The target, a short chain oxidoreductase from Eurotiomycetes: MTETFHTNVTGTHNVTRAFLPLLREGRGKLVVNISTTLGSMTLAPVYRGSPTPAYKITKAALNMLTVQYAQDYASEGFAFLAVSPGWLQTDLGGSRADLPPATGAKAVLDIVQKATPSQNGKALNIHVPGWEENEGLNRYDGKEVPW

The starting design, a 94-residue minibinder: MDEERKKRFKDAIEFLQALFKEIAKNREKVKSNLSSAVLMRFALEELDDEEKARLAYLFLKELFGIFGKKELKKKLDKAMEKNFGFSEDIFKKS

In silico complex, binder last:
């Protein structure tokens, strides 16, 4: 728990702090945290079949970190989003994963291009046509992921 | 970097490579939202600060290169050196 939390949460915070001065000088003040729906407390009952409590708790903390940044920097025009890229058929994800990496990447890019200030501090799932009505982790409906 | 961390870092690189291919296909279409800095970070389990910074650097460096943002790229290189103590050449060997 402790090492996982420090690596995922503290490290994410340190990287964000290092690049904030650069982002302040740009026009597109968007930060996207690649995350997962497994950190949703509301959806926790749906995800009982994935018994990774340390991972889930760490991702919930990253979701809160996203909200804190969104609140702290909104007056400067920043938007902070958490985005789940789906279960991808990378070497780590394996051939049984849901989506080719290109499919996940295209869906994430679509979110980035369509991001609006109203989405600041939110967690979003990708949208993949044909995957909108699946159950649990295999659903890619493009909707806000509840905290 | 142990074997699990190597796998997670490679996984993030695979995703970024896929993302850059999509950006390249749609360069004119994506330009308006990516005309300045967009930080994409990976909340990846088991990666340390340097590994996460490398991924963010790769993303921003390639993005700035694609859209001709030379001044932002120089500032990015300075920020990486200042905060993480490494140069732009570290990716030529990974």
């Amino acid at each position: 728990m402790t090492e996982t939390f420090h690596t995922n949460v503290t490290g994410t915070h340190n990287v964000t702090r290092a690049f904030l001065p650069l982002l302040r000088e740009g026009r597109g003040k968007l930060v996207v945290n690649i995350s997962t729906t497994l950190g949703s407390m509301t959806l926790a009952p749906v995800y009982r079949g994935s018994p990774t409590p340390a991972y889930k708790i760490t991702k919930a903390a990253l979701n809160m970190l996203t909200v804190q940044y969104a609140q702290d920097y909104a007056s400067e025009g920043f938007a902070f989003l958490a985005v789940s890229p789906g279960w991808l058929q990378t070497d780590l994800g394996g051939s049984r994963a849901d989506l080719p990496p290109a499919t996940g990447a295209k869906a994430v890019l679509d979110i980035v291009q369509k991001a609006t200030p109203s989405q600041n501090g939110k967690a979003l799932n990708i949208h993949v046509p044909g995957w909108e009505e699946n159950e649990g982790l295999n659903r890619y409906d493009g909707k806000e992921v509840p905290w | 970097m142990d074997e699990e961390r190597k796998k997670r870092f490679k996984d993030a690189i695979e995703f970024l490579q896929a993302l850059f291919k999509e950006i390249a296909k749609n360069r004119e279409k994506v330009k308006s939202n990516l005309s300045s800095a967009v930080l994409m970070r990976f909340a990846l389990e088991e990666l340390d600060d340097e590994e996460k910074a490398r991924l963010a650097y790769l993303f921003l460096k390639e993005l700035f290169g694609i859209f001709g943002k030379k001044e932002l790229k120089k500032k990015l290189d300075k920020a990486m050196e200042k905060n993480f103590g490494f140069s732009e050449d570290i990716f030529k060997k990974s």

The binder's strand, residues 39–42, paired with target strand L30–I34. On one side, binder helices 1 and 2 lay against the target helix bearing A105, L109 and Q113, with helix 1 also reaching the target loop around T90. On the other, binder helices 3 and 4 covered target V15, A18, F19 and L22.

All structures were modelled, so every effect on binding is a prediction rather than a measurement. Each mutant was made from the best binder so far, called the parent.

## Mutant 1

A37→P/A79→L seemed to enhance predicted affinity greatly. In the loop before the binder's strand, proline kept alanine's contact with target L23 and added L22 and G26. In helix 4, where alanine had only grazed target A18, leucine rested on A18 and F19. Both plausibly buried more of this hydrophobic patch, and they were carried forward together.

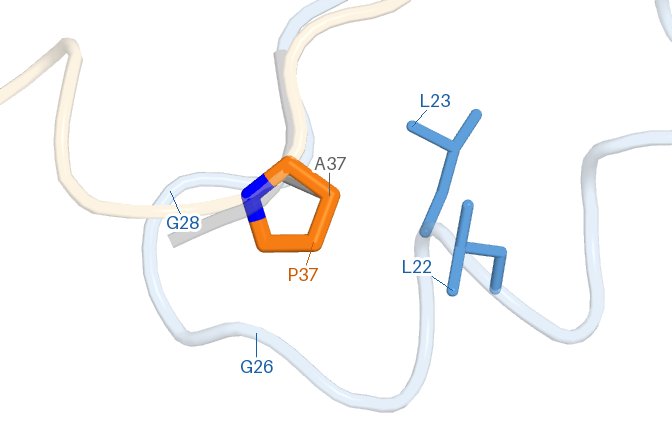
A37→P near target L22, L23 and G26, with the old side chain gray, the new one orange and target residues blue. Throughout, dashed lines are the polar contacts of just the one model drawn; the text counts only contacts that most of the models share.

## Mutant 2

Versus the parent, K7→I/V30→Y/S36→D/R41→I was predicted to bind better. On the strand, I41 gave up arginine's hydrogen bond to target T16 but packed against V15 and T16, perhaps suiting this enclosed site better than a charge. Binder D36 hydrogen-bonded to the target R27 backbone, position 7 shifted from target L92 to P85, and Y30 kept valine's partners. Binder E4 and R5 also reached target W87. All four mutations were kept, their individual contributions unknown.

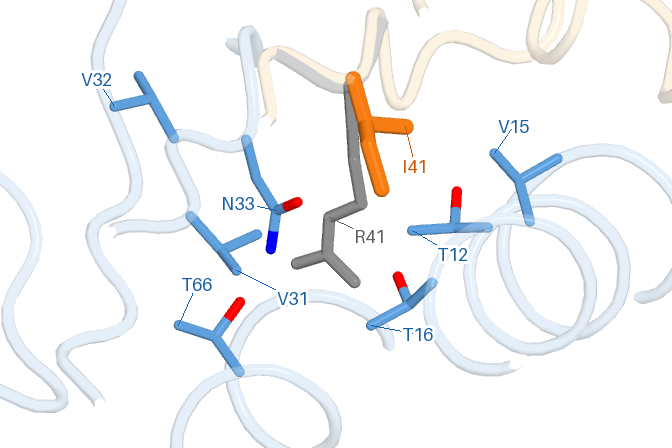
R41→I near target T12, V15, T16 and N33.

## Mutant 3

With E4→D/I7→K/L34→R/L76→F, the binder was expected to bind far less tightly. In helix 1, D4 lost target W87 and K7 lost P85, while F76 kept leucine's partners. In helix 2, R34 replaced a glancing contact with hydrogen bonds to the backbone of target V112 and A115. These evidently did not offset the costs, which may have included burying a charge.

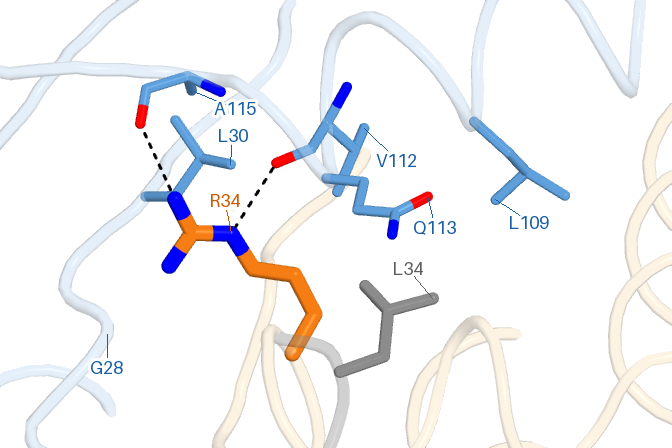
L34→R near target L30, V112 and A115.

## Mutant 4

E14→N/E22→I/E45→P seemed to leave predicted affinity about intact, and the parent was retained. In helix 1, N14 lost target T90 and D91 but also removed a negative charge beside D91, while I22 added target A105. Loop residue P45 stayed against target N8 and Y55. Gains and losses may have cancelled.

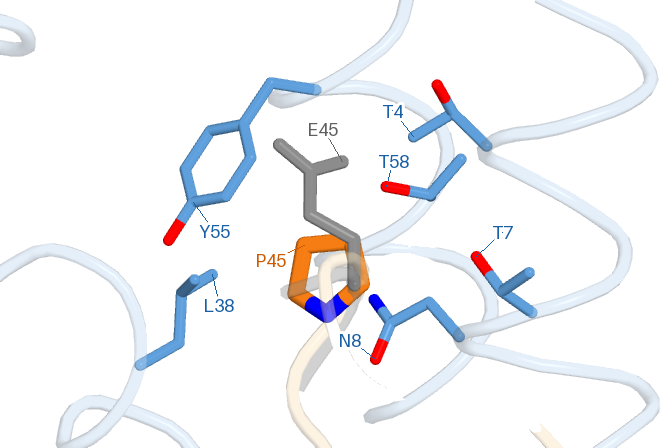
E45→P near target T7, N8 and Y55.

## Mutant 5

Compared with the parent, L39→Y/I41→Q bound worse in the models. Both strand residues kept their backbone pairing. Y39 added target T16, and Q41 moved from target V15 and T16 to T12 and N33. Extra bulk and polarity probably suited this largely nonpolar surface less well.

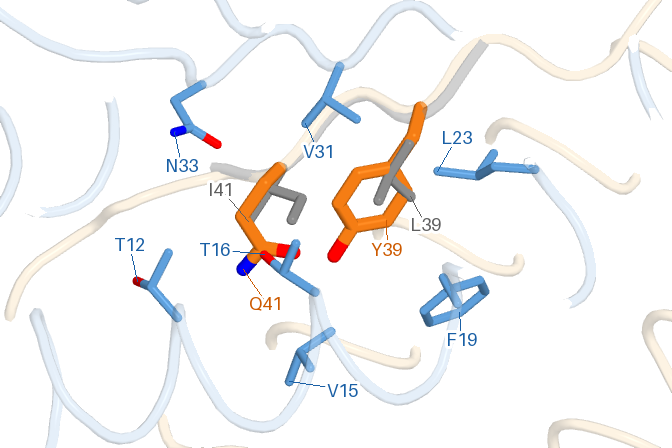
L39→Y/I41→Q near target T12, T16, F19 and N33.

## Mutant 6

With L39→F/E45→D, binding was expected to weaken. F39 kept target F19, L23 and V31 and added T16, whereas the shorter D45 lost target T4 and Y55 and only brushed N8. Crowding by the ring or the lost loop packing could have been responsible.

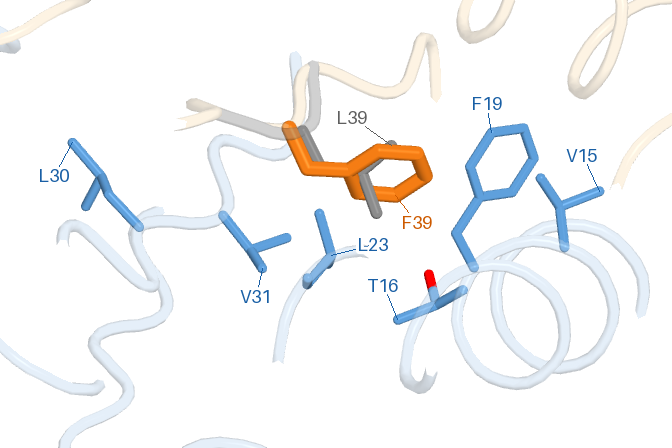
L39→F near target T16, F19, L23 and V31.

## Mutant 7

E14→N/P37→F appeared to diminish predicted affinity. N14 again let go of the target, while F37 touched target L22 and G26 as well as L23. Since mutant 4 had tolerated N14, losing proline's restraint on the loop was the likelier cause.

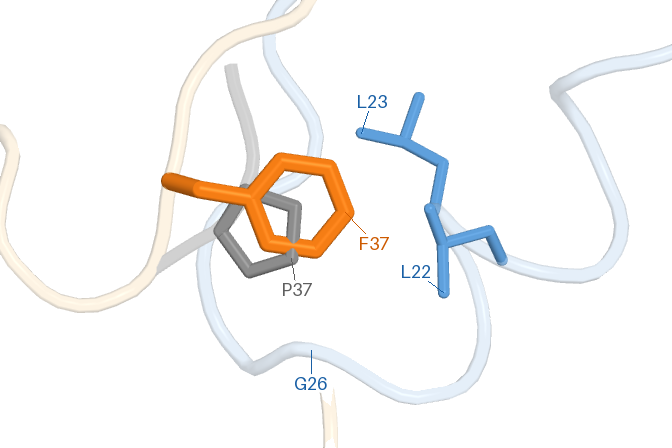
P37→F near target L22, L23 and G26.

## Mutant 8

Against the parent, V38→A/L44→Q/E46→D/L72→Q was computed to bind worse. In the loop after the strand, Q44 gained target I34 and K59, and D46 hydrogen-bonded to target T7. A38 still touched target L30, but Q72 in helix 4 lost target E25. Giving up hydrophobic bulk may have outweighed the new polar contacts.

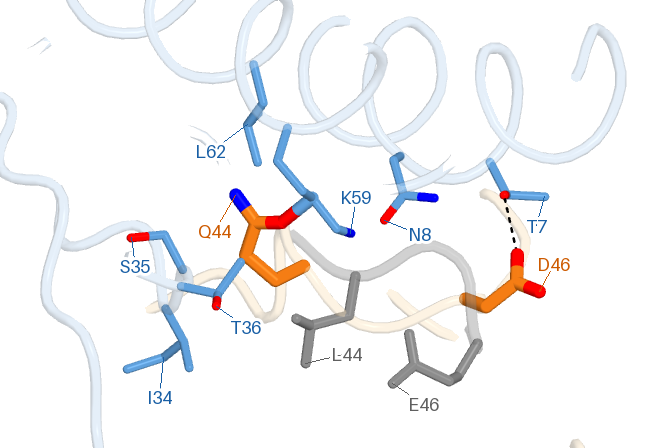
L44→Q/E46→D near target T7, I34, S35 and K59.

## Mutant 9

With D49→T/L76→F, the binder was expected to bind less tightly. Position 49 in helix 3 still only skimmed the target, and F76 in helix 4 met target F19 and L22 as leucine had. These contacts did not explain the decline, though mutant 3 had also carried F76.

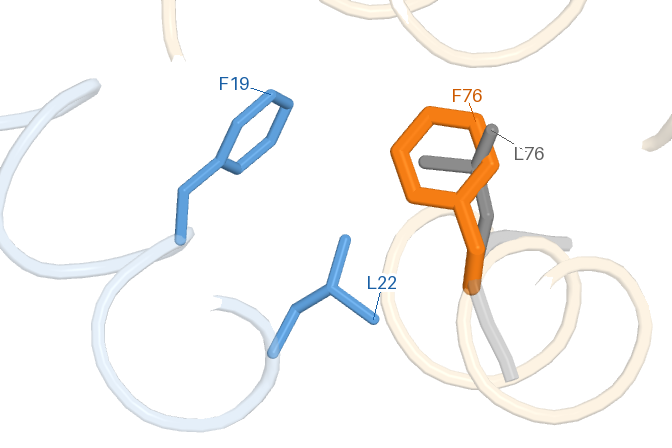
L76→F near target F19 and L22.

## Mutant 10

E4→R/M40→Q/E46→D/N83→M seemed to lower predicted affinity. R4 lost target W87, D46 made no lasting contact, and M83 added target F19. On the strand, Q40 still lay against target I34, but an amide was probably a poorer partner than methionine for that nonpolar side chain.

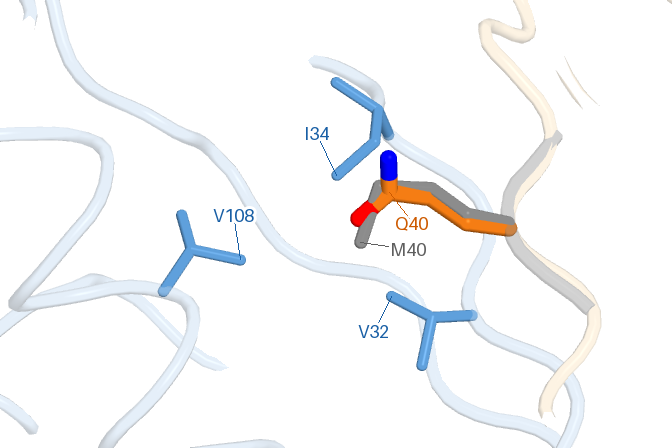
M40→Q near target V32, I34 and V108.

## Mutant 11

Versus the parent, L19→V/M40→E/N83→G/F84→Q was predicted to bind far worse. G83 and Q84 released the end of helix 4 from target A18 and F19. V19 kept target A105 and L109 with a smaller side chain, and E40 set a charge against target I34. Hydrophobic packing probably suffered across the whole site.

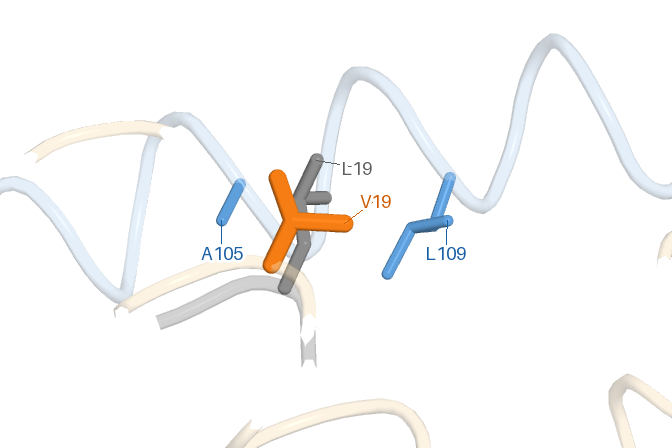
L19→V near target A105 and L109.

## Mutant 12

With E4→L/A43→D/L44→P/E45→P, the binder was expected to bind about as tightly, so the parent stayed. L4 lost target W87. D43 kept only target L62, P44 lost target S35, and P45 held target N8 and Y55. The loop after the strand apparently tolerated considerable change.

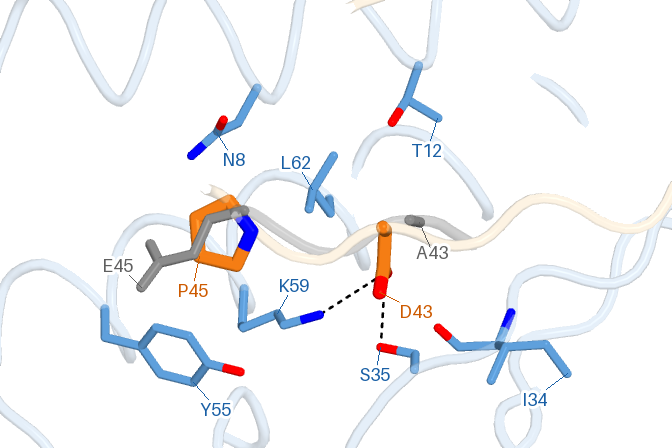
A43→D/E45→P near target N8, Y55 and L62.

## Mutant 13

E14→L/A18→S/L39→F seemed to diminish predicted affinity sharply. In helix 1, L14 lost target T90 and D91, and the polar S18 loosened its hold on target P101. F39 kept leucine's partners. An aromatic residue at 39 again accompanied a decline, though the helix mutations may have deepened it.

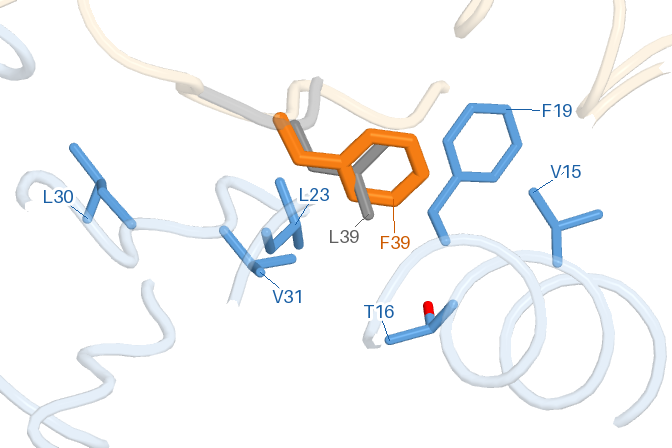
L39→F near target F19, L23 and V31.

## Mutant 14

Relative to the parent, E4→L/D36→G bound worse in the models. L4 lost target W87, which mutant 12 had tolerated. That pointed to G36, which gave up packing against target G26 and R27 and the hydrogen bond to the R27 backbone, and may have made the loop more flexible.

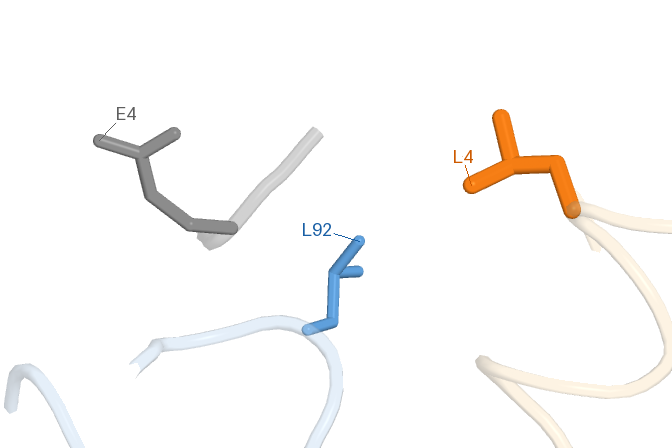
E4→L near target L92, with the old binder laid onto the new pose.

## Mutant 15

With L39→K/Y57→V/L79→F, binding was expected to be far weaker. K39 lost target F19, L23 and V31 along with its backbone pairing to target L30 and V32. Position 57 remained marginal, and F79 added target L22. The likeliest cause was a charge that could not settle in leucine's hydrophobic pocket.

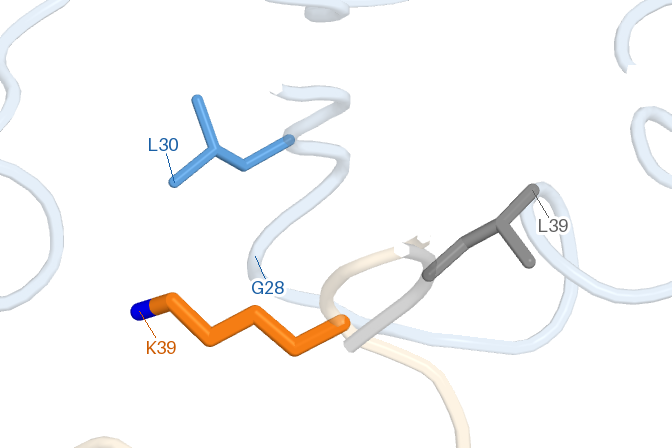
L39→K near target G28 and L30, with the old binder laid onto the new pose.

## Mutant 16

N33→R/L34→F/E46→G seemed to enhance predicted affinity and was kept. In helix 2, asparagine had touched only target Q113, whereas R33 also reached L30 and V112 and hydrogen-bonded to the V112 and A115 backbone. Arginine suits the free carbonyls at a helix end. F34 turned leucine's glancing contact into packing against target L109, V112 and Q113, and the G46 backbone bonded to target N8. No mutation could be credited alone.

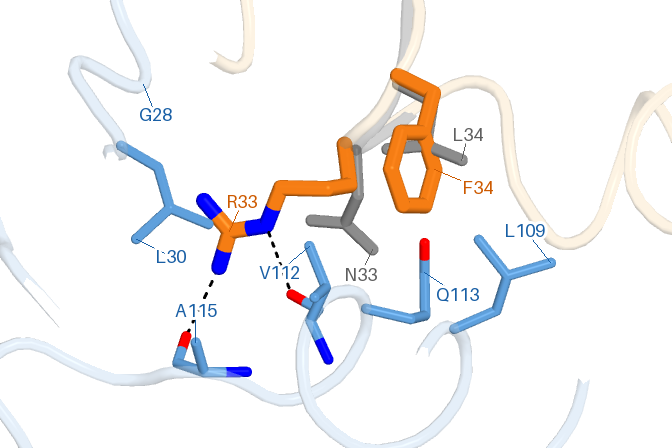
N33→R/L34→F near target L109, V112, Q113 and A115.

## The final design

Mutant 16 was the best overall and was predicted to bind far better than the starting design. It carried K7→I/V30→Y/N33→R/L34→F/S36→D/A37→P/R41→I/E46→G/A79→L.

Final sequence: MDEERKIRFKDAIEFLQALFKEIAKNREKYKSRFSDPVLMIFALEGLDDEEKARLAYLFLKELFGIFGKKELKKKLDKLMEKNFGFSEDIFKKS

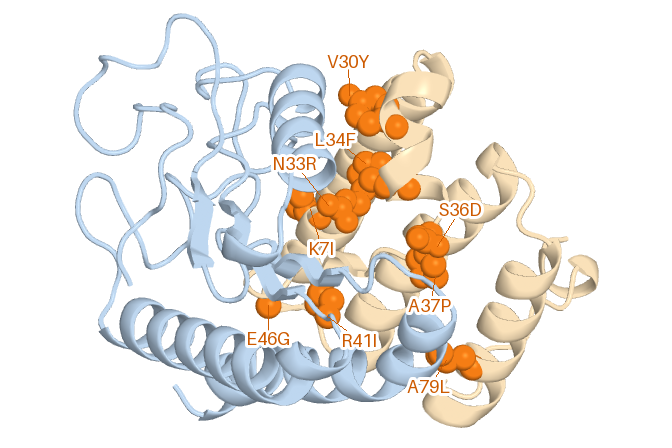
The final complex, with the target pale blue, the binder pale orange and side chains that differ from the start as orange spheres.

The predictions favored a paired binder strand with nonpolar side chains: leucine at 39, methionine at 40 and isoleucine at 41. Leading into it, they favored aspartate at 36 to bond with the target backbone, and proline at 37. Both flanking target helices called for hydrophobic cover, with binder L76, L79 and F84 over target A18, F19 and L22, and binder F15, L19, Y30 and F34 along target A105–Q113. Arginine reached the backbone of target V112 and A115 from either 33 or 34, but accompanied a gain only at 33.

The changes to avoid, each seen only alongside other mutations, were aromatic or charged residues at binder position 39, polar residues at 40, 41 or 84, glycine at 36, and phenylalanine at 37 or 76. Binder positions 43–45 accepted some substitutions. The contacts with target W87 appeared dispensable, since the final design had lost them too.